Our target is an HPt domain-containing protein from Pelotomaculum.

Target sequence: MVEGVNIDFFDVVIEAFLLEMPSRLESLRSALARGDAAAVRAQAQSMKSGGVFIGIGRFAGLCRELEALALTGDTAGAGGLVSEIEAEYARVEQDLWRRLGR

Starting minibinder: MSTKEEIKEELLRIIRKEGREFFRKALEILNKIDGLTEDDIEALKEFENKVFKVAEKKIDEILEQ

The predicted pose of the binder on its target:
């Protein structure tokens, strides 16, 4: 019976988020180092989407703030927001992996 | 009992049905709160595609056992 297979869709969403975030955070830091506001905005927008689907509102909210800042073309204040995003990810990552039993 | 390929197709059909409804509800909520741009919709679709890729990998792993 296919319904007896233990695949929870929300667990799949969580796993996809966790597998993607290290690469996105690296790309975000690289974009910030280059002063590439468009790339910073694109990464923030993508990370916001993942945060929304997971239901981690503080993470998504920080990404929204970064997206808005980058839209103005100003990346000078973005370093602090990126650090907050990294700290919030570190805080939630452990709980999310624990929920997946990994 | 169907072949592994038939079982995989059935599992993917179930997961995609659940996933499309999940993503539809998420988009509805976002639109009420913040309004969605074309860029937001594209980012959400990109993430949705990654979710389904992860689902397919998990199904493959289960069927290997």
């Amino acid at each position: 019976m296919v319904e007896g297979v233990n695949i929870d869709f929300f667990d799949v969403v969580i796993e996809a988020f966790l597998l993607e975030m290290p690469s996105r955070l690296e790309s975000l830091r690289s974009a910030l180092a280059r002063g590439d506001a468009a790339a910073v905005r694109a990464q923030a927008q993508s990370m916001k989407s993942g945060g929304v689907f997971i239901g981690i509102g503080r993470f998504a909210g920080l990404c929204r703030e970064l997206e808005a800042l980058a839209l103005t073309g100003d990346t000078a204040g973005a370093g602090g927001l990126v650090s907050e995003i990294e700290a919030e990810y570190a805080r939630v990552e452990q709980d999310l992996w624990r929920r997946l039993g990994r | 009992m169907s072949t592994k390929e038939e079982i995989k197709e059935e599992l993917l059909r179930i997961i995609r049905k659940e996933g499309r409804e999940f993503f539809r509800k998420a988009l509805e909520i976002l639109n009420k709160i913040d309004g969605l741009t074309e860029d937001d919709i594209e980012a959400l679709k990109e993430f949705e595609n990654k979710v389904f890729k992860v689902a397919e990998k998990k199904i493959d792993e289960i069927l290997e056992q």

Every structure and outcome we will discuss comes from computation, and none has been measured in an experiment.

We begin with two swaps in the binder's second helix, K50L and A55L. Against the target, this variant is predicted to perform worse than the starting design, which remains our template, the best design so far. K50 forms a salt bridge with the target's E20, whereas leucine can only rest against E20 and A16. At position 55, the larger side chain reaches the target's I7 and V12, but the binder's I59 loses its contact with I7. The new packing may not repay the lost charge pair, though we cannot separate the two swaps.

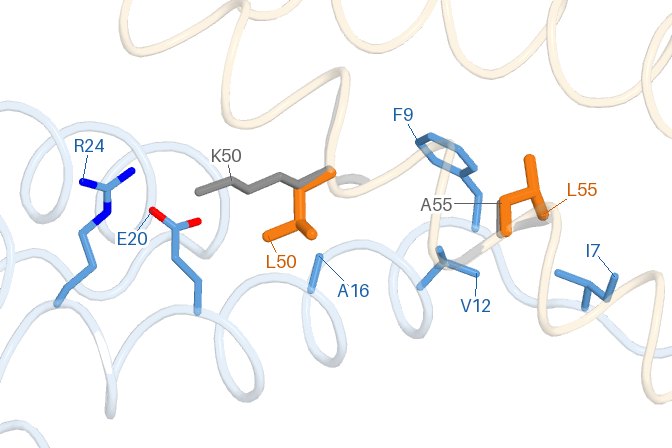
K50L and A55L near the target's I7, V12, A16 and E20, with old side chains in gray, new ones in orange and target residues in blue. Throughout, dashed lines are the polar contacts of just the one model drawn; some don't hold up in repeat predictions, and the text doesn't count them.

Next comes D39L, also in the second helix. This variant is modelled to be about as good a binder as the template, which we keep. The aspartate only grazes the target's R41 and Q45, and so does the leucine. With so little contact, trading a charge for a hydrophobic group seems to matter little.

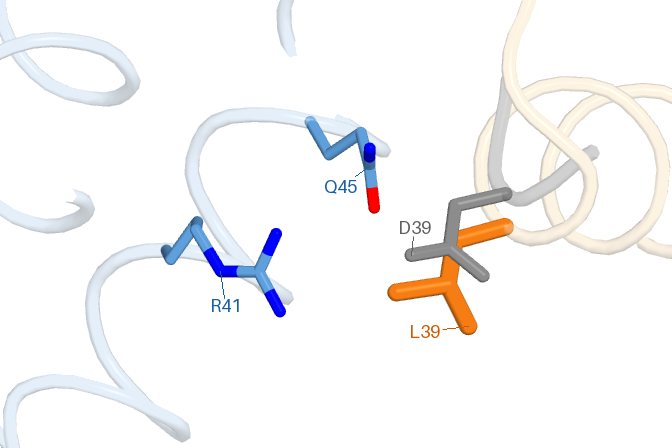
D39L beside the target's R41 and Q45.

Looking at K58R, farther along that helix, the predicted binding verdict is neutral, and the template stands. Lysine makes a salt bridge with the target's E15, while arginine hardly reaches it. That exact pairing appears dispensable, at least when the positive charge stays nearby.

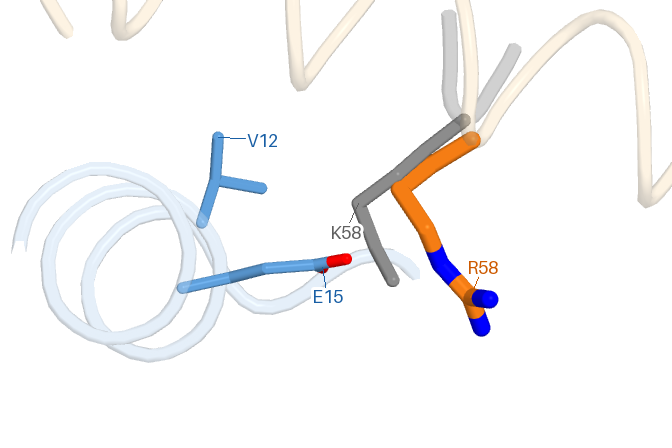
K58R with the target's V12 and E15.

Now we take D34E, at the end of the first helix, together with A43V in the second. No effect on affinity is expected, so neither is kept. Glutamate preserves the salt bridge to the target's R64 but gives up the packing against it. Valine settles against the target's Q45 and S46, which alanine only brushes, while the binder's E46 loses its salt bridge to the target's R24. Small gains and losses may be cancelling.

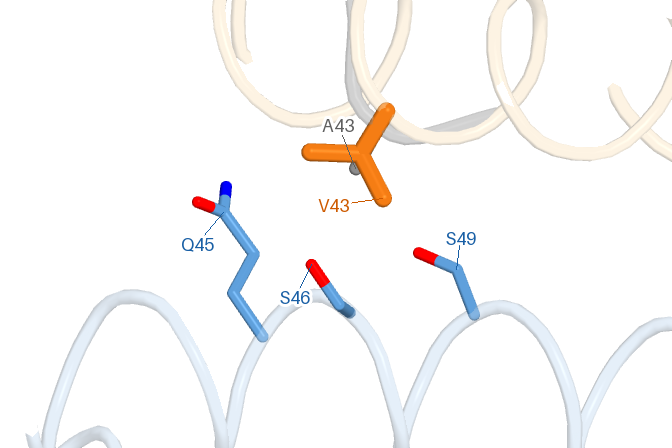
A43V near the target's Q45, S46 and S49.

This round pairs E18D and A26D in the first helix. The variant is predicted to perform on par with the template, which is unchanged. Shortening residue 18 removes a faint contact with the target's F9. Residue 26 lies against the target's F53 as either alanine or aspartate. You might expect a penalty for placing a charge beside that ring, and the contacts do not tell us why none shows.

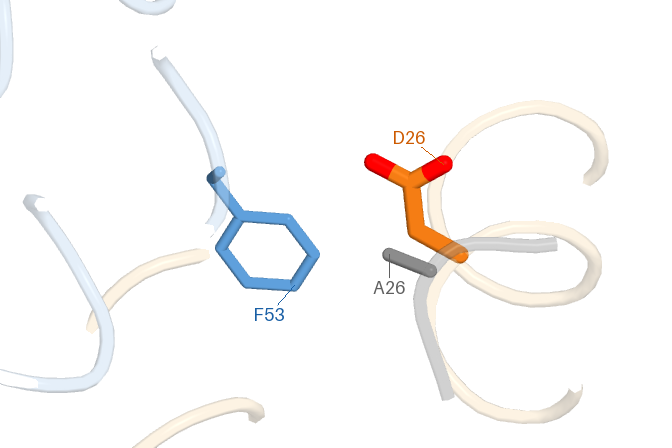
A26D against the target's F53.

We return to position 43 with A43N alone. This variant is predicted to be a better binder, and it becomes the new template. Where alanine skims the target's Q45, S46 and S49, asparagine packs against S46. A modest, uncharged polar group plausibly suits this polar patch. Elsewhere, the binder's D40 loses both a salt bridge to the target's K48 and an unfavorable approach to E67, and the binder's L44 leaves S49, so the gain may not be purely local.

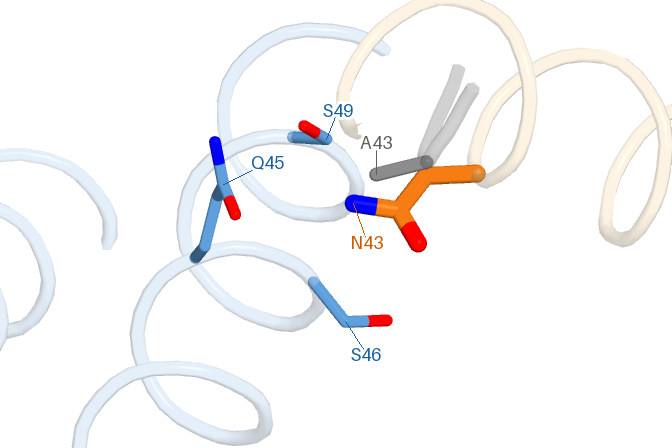
A43N with the target's Q45, S46 and S49.

With N43 in place, we try V54S and I59M in the second helix. The predicted verdict is strongly unfavorable, and both are dropped. In the template, V54 sits against the target's V12, E15 and A16, and I59 against the target's I7. The variant has no reliably placed complex, so we cannot read new contacts. Losing branched hydrophobic side chains on a largely nonpolar surface is a plausible cause, but either swap could be responsible.

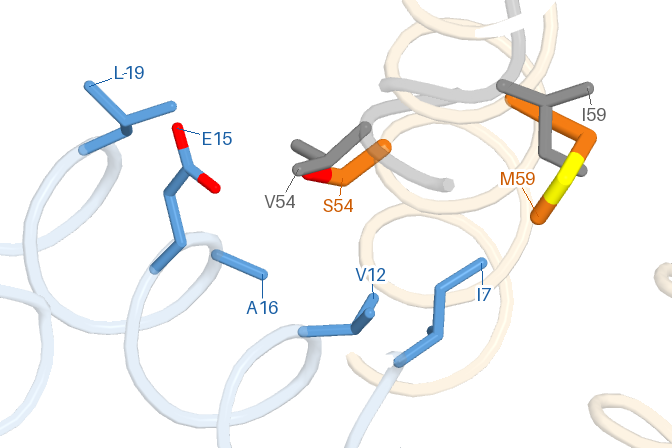
V54S and I59M near the target's I7, V12, E15 and A16.

Next are N43D and F47L, a helical turn apart. The expected effect on affinity is severely detrimental, and the template stays. N43 rests on the target's S46, and F47 spreads across the target's V13, A16, F17 and F53. After the swaps, the binder's position is too uncertain to interpret. Leucine may underfill the space the ring occupies, although the new charge at 43 could also contribute.

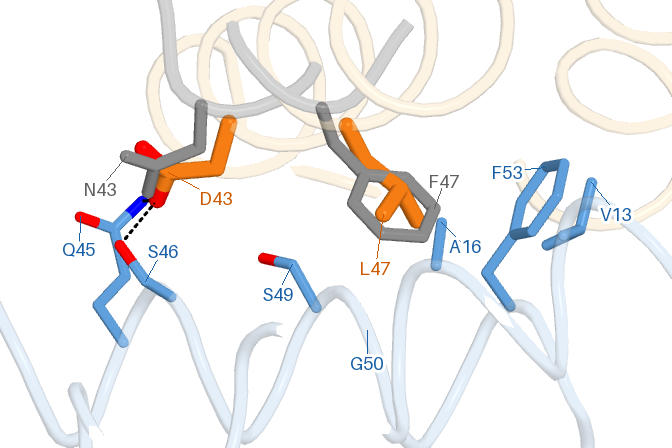
F47L and N43D among the target's V13, A16, S46 and F53.

Then we have N43E by itself. Against the target, it is predicted to perform worse than the template, so asparagine stays. Glutamate still packs on the target's S46, and adds a hydrogen bond to it and a salt bridge to R24. But the binder's E46 loses its own bridge to R24, and the binder's D40 again approaches the negatively charged E67. Perhaps the new acid merely takes over a neighbor's partner. An attractive new contact need not improve the whole interface.

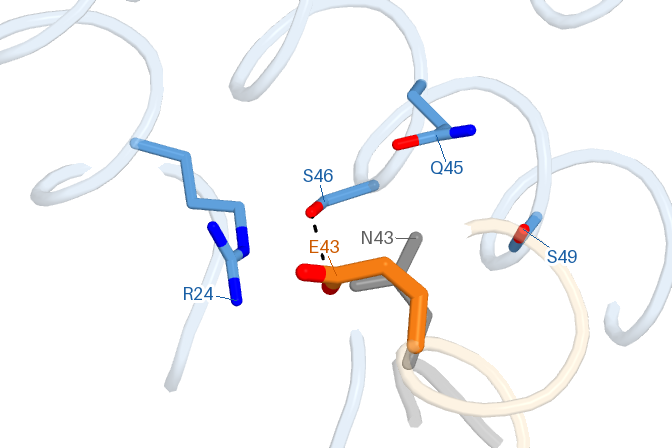
N43E with the target's R24 and S46.

Now D34Y is combined with F47L. This variant is modelled to be a far worse binder, and we keep the template. There, D34 forms salt bridges with the target's K48 and R64, which tyrosine cannot do, and F47 covers the hydrophobic patch we just saw. Again there is no trustworthy arrangement to inspect. F47L is common to this result and the one with N43D, which makes it a suspect, but it is never tested alone.

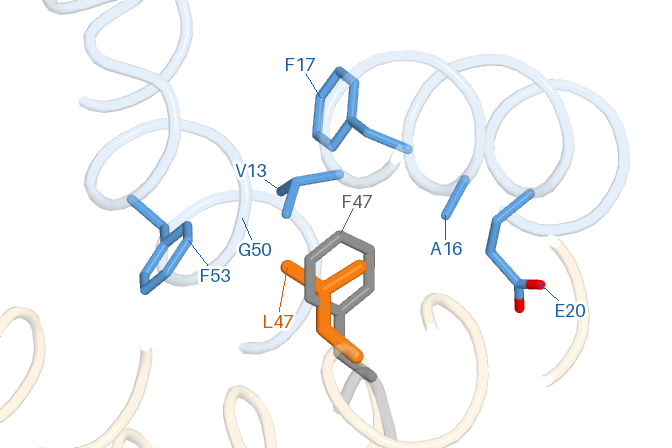
F47L amid the target's V13, A16, F17 and F53.

Looking at F47Y on its own, the predicted verdict is unfavorable, so phenylalanine is retained. Tyrosine keeps the packing on the target's A16, F17 and F53, reaches E20 and G50, and hydrogen-bonds to the backbone of V13 and F17. Meanwhile, the binder's I15 slips off the target's I7, and its F23 off F9. Accommodating a hydroxyl in this mostly nonpolar site may cost more than the hydrogen bonds return.

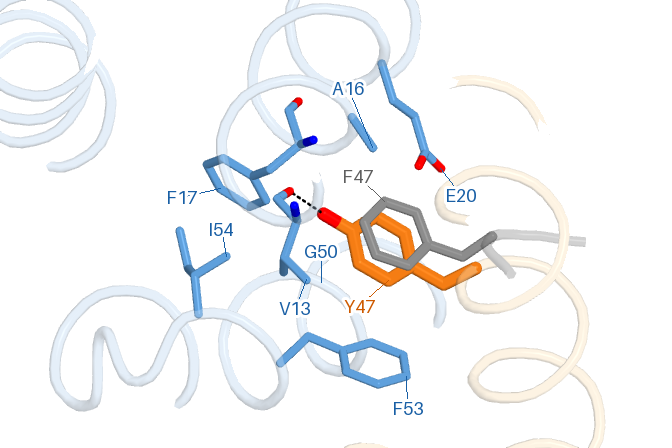
F47Y with the target's V13, A16, F17, E20, G50 and F53.

We stay in this region for L44A and F47H. Their expected effect on affinity is detrimental, and neither is carried forward. L44 packs against the target's F53, which alanine scarcely touches. Histidine keeps F53 but loses the target's V13, A16 and F17. Both swaps thin the hydrophobic contact, and new salt bridges from the binder's D39 and D40 apparently do not compensate. The variants at 47 are all consistent with a preference for a large, nonpolar ring.

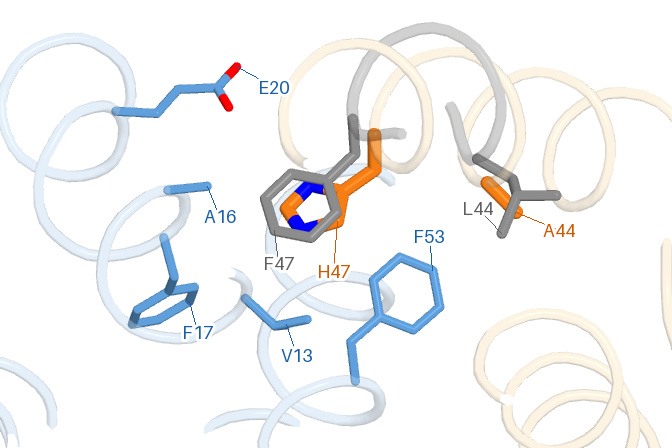
F47H and L44A near the target's V13, A16, F17 and F53.

Over in the first helix, we try I15S. It is predicted to perform worse than the template, which holds. Isoleucine lies against the target's I7 and F9, while serine keeps only a glancing contact with F9. A small polar side chain probably leaves these hydrophobic residues poorly covered.

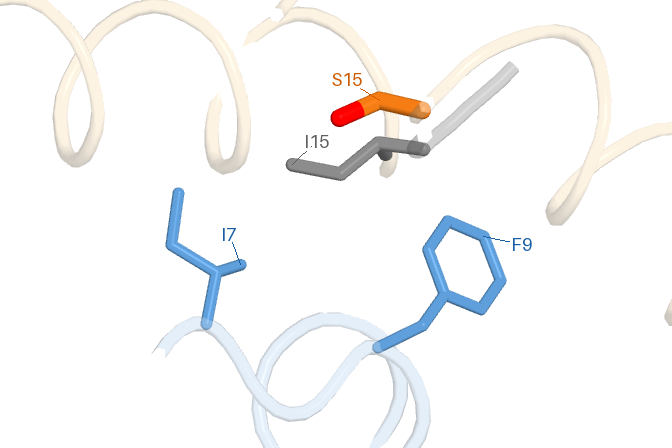
I15S beside the target's I7 and F9.

At the end of that helix, we make I33K and D34K. This variant is modelled to be a worse binder, and we set it aside. I33 packs on the target's R64, but lysine there finds no stable partner. Reversing the charge at 34 removes the salt bridges to the target's K48 and R64 and puts a positive group near R64. Repulsion and lost packing are both likely contributors.

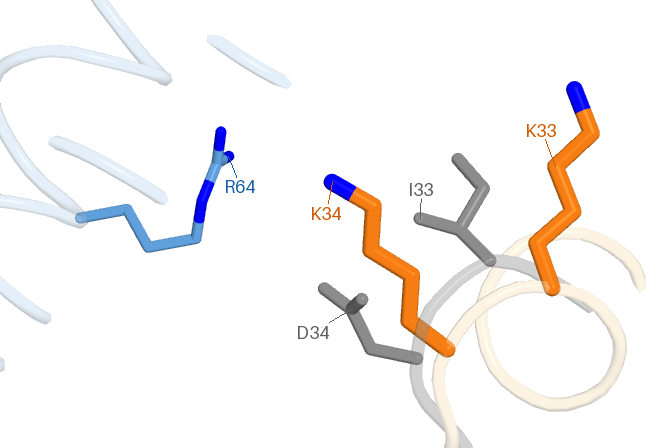
D34K and I33K near the target's R64, with the old binder laid onto the new pose.

Now take E18K in the first helix and D39Q in the second. The predicted verdict is strongly favorable, and this becomes the template. Residue 18 packs on the target's F9 both before and after, while glutamine at 39 makes real contact with the target's Q45, which aspartate only grazes. The binder's I7, A26 and L30 gain contacts with the target's E3, V52 and K48, respectively, though I15, F23 and F47 lose some of theirs. Shedding negative charge may help against a target with many acidic residues. Still, D39L removed a charge to no effect on an earlier template, and neither of these swaps is isolated, so the credit belongs to the pair.

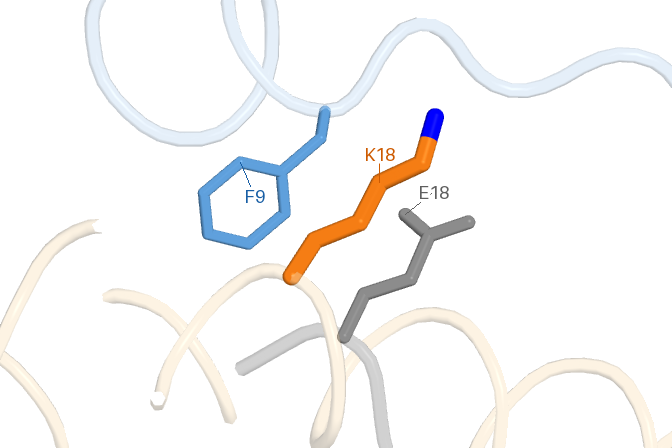
E18K against the target's F9.

On that background, we try K58M. The expected effect on affinity is detrimental, so lysine stays. Methionine preserves the packing on the target's V12 and E15 but cannot form the salt bridge to E15, and the new contacts of the binder's I7, A26 and L30 disappear. Since arginine was tolerated earlier without that bridge, what matters may be simply having a positive charge near E15.

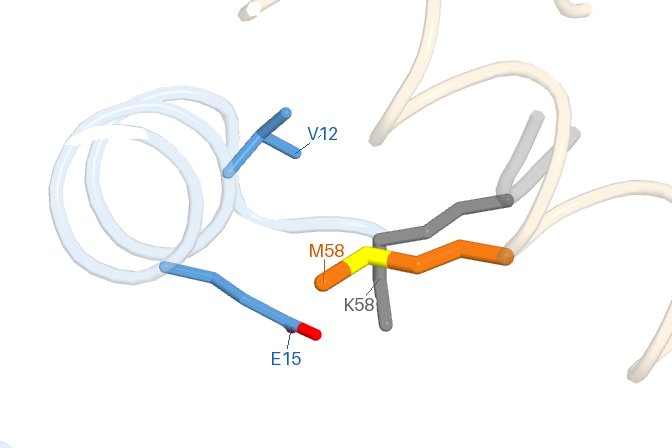
K58M with the target's V12 and E15.

Our best design overall therefore carries E18K, D39Q and A43N. It is predicted to bind far better than the starting design, with a confidently modelled interface.

Final sequence: MSTKEEIKEELLRIIRKKGREFFRKALEILNKIDGLTEQDIENLKEFENKVFKVAEKKIDEILEQ

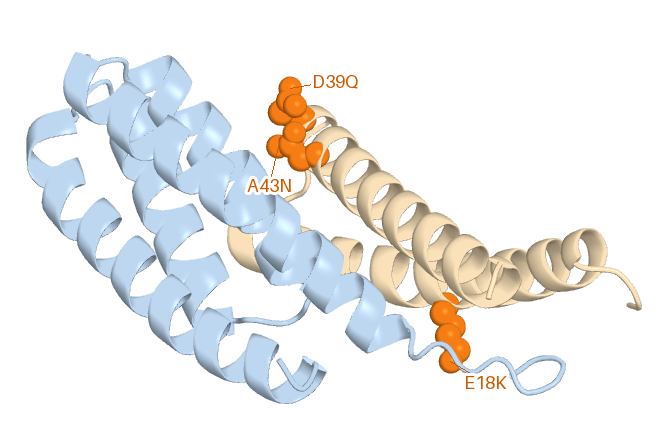
The final complex, with the target in pale blue, the binder in pale orange and the side chains that differ from the start as orange spheres.

So what does this target want? The predictions favor hydrophobic coverage of its I7, F9, V12, A16, F17 and F53. On the binder, that means phenylalanine at 47 and isoleucine at 15, with support from L44, V54 and I59, which were only changed in pairs. The binder's L11, F22, F23, L30, V51 and I62 extend the modelled packing, but remain untested.

Around that core, the predictions favor an acid at binder position 34, facing the target's K48 and R64, and positive side chains at 58, facing E15, and probably at 50, facing E20. They also favor uncharged amides at 43 and 39, against the target's S46 and Q45, the latter together with lysine at 18 beside F9.

They argue against shrinking the core side chains or making them polar, placing a positive charge beside the target's R64, and putting an acid at binder position 43, even one that gains a salt bridge.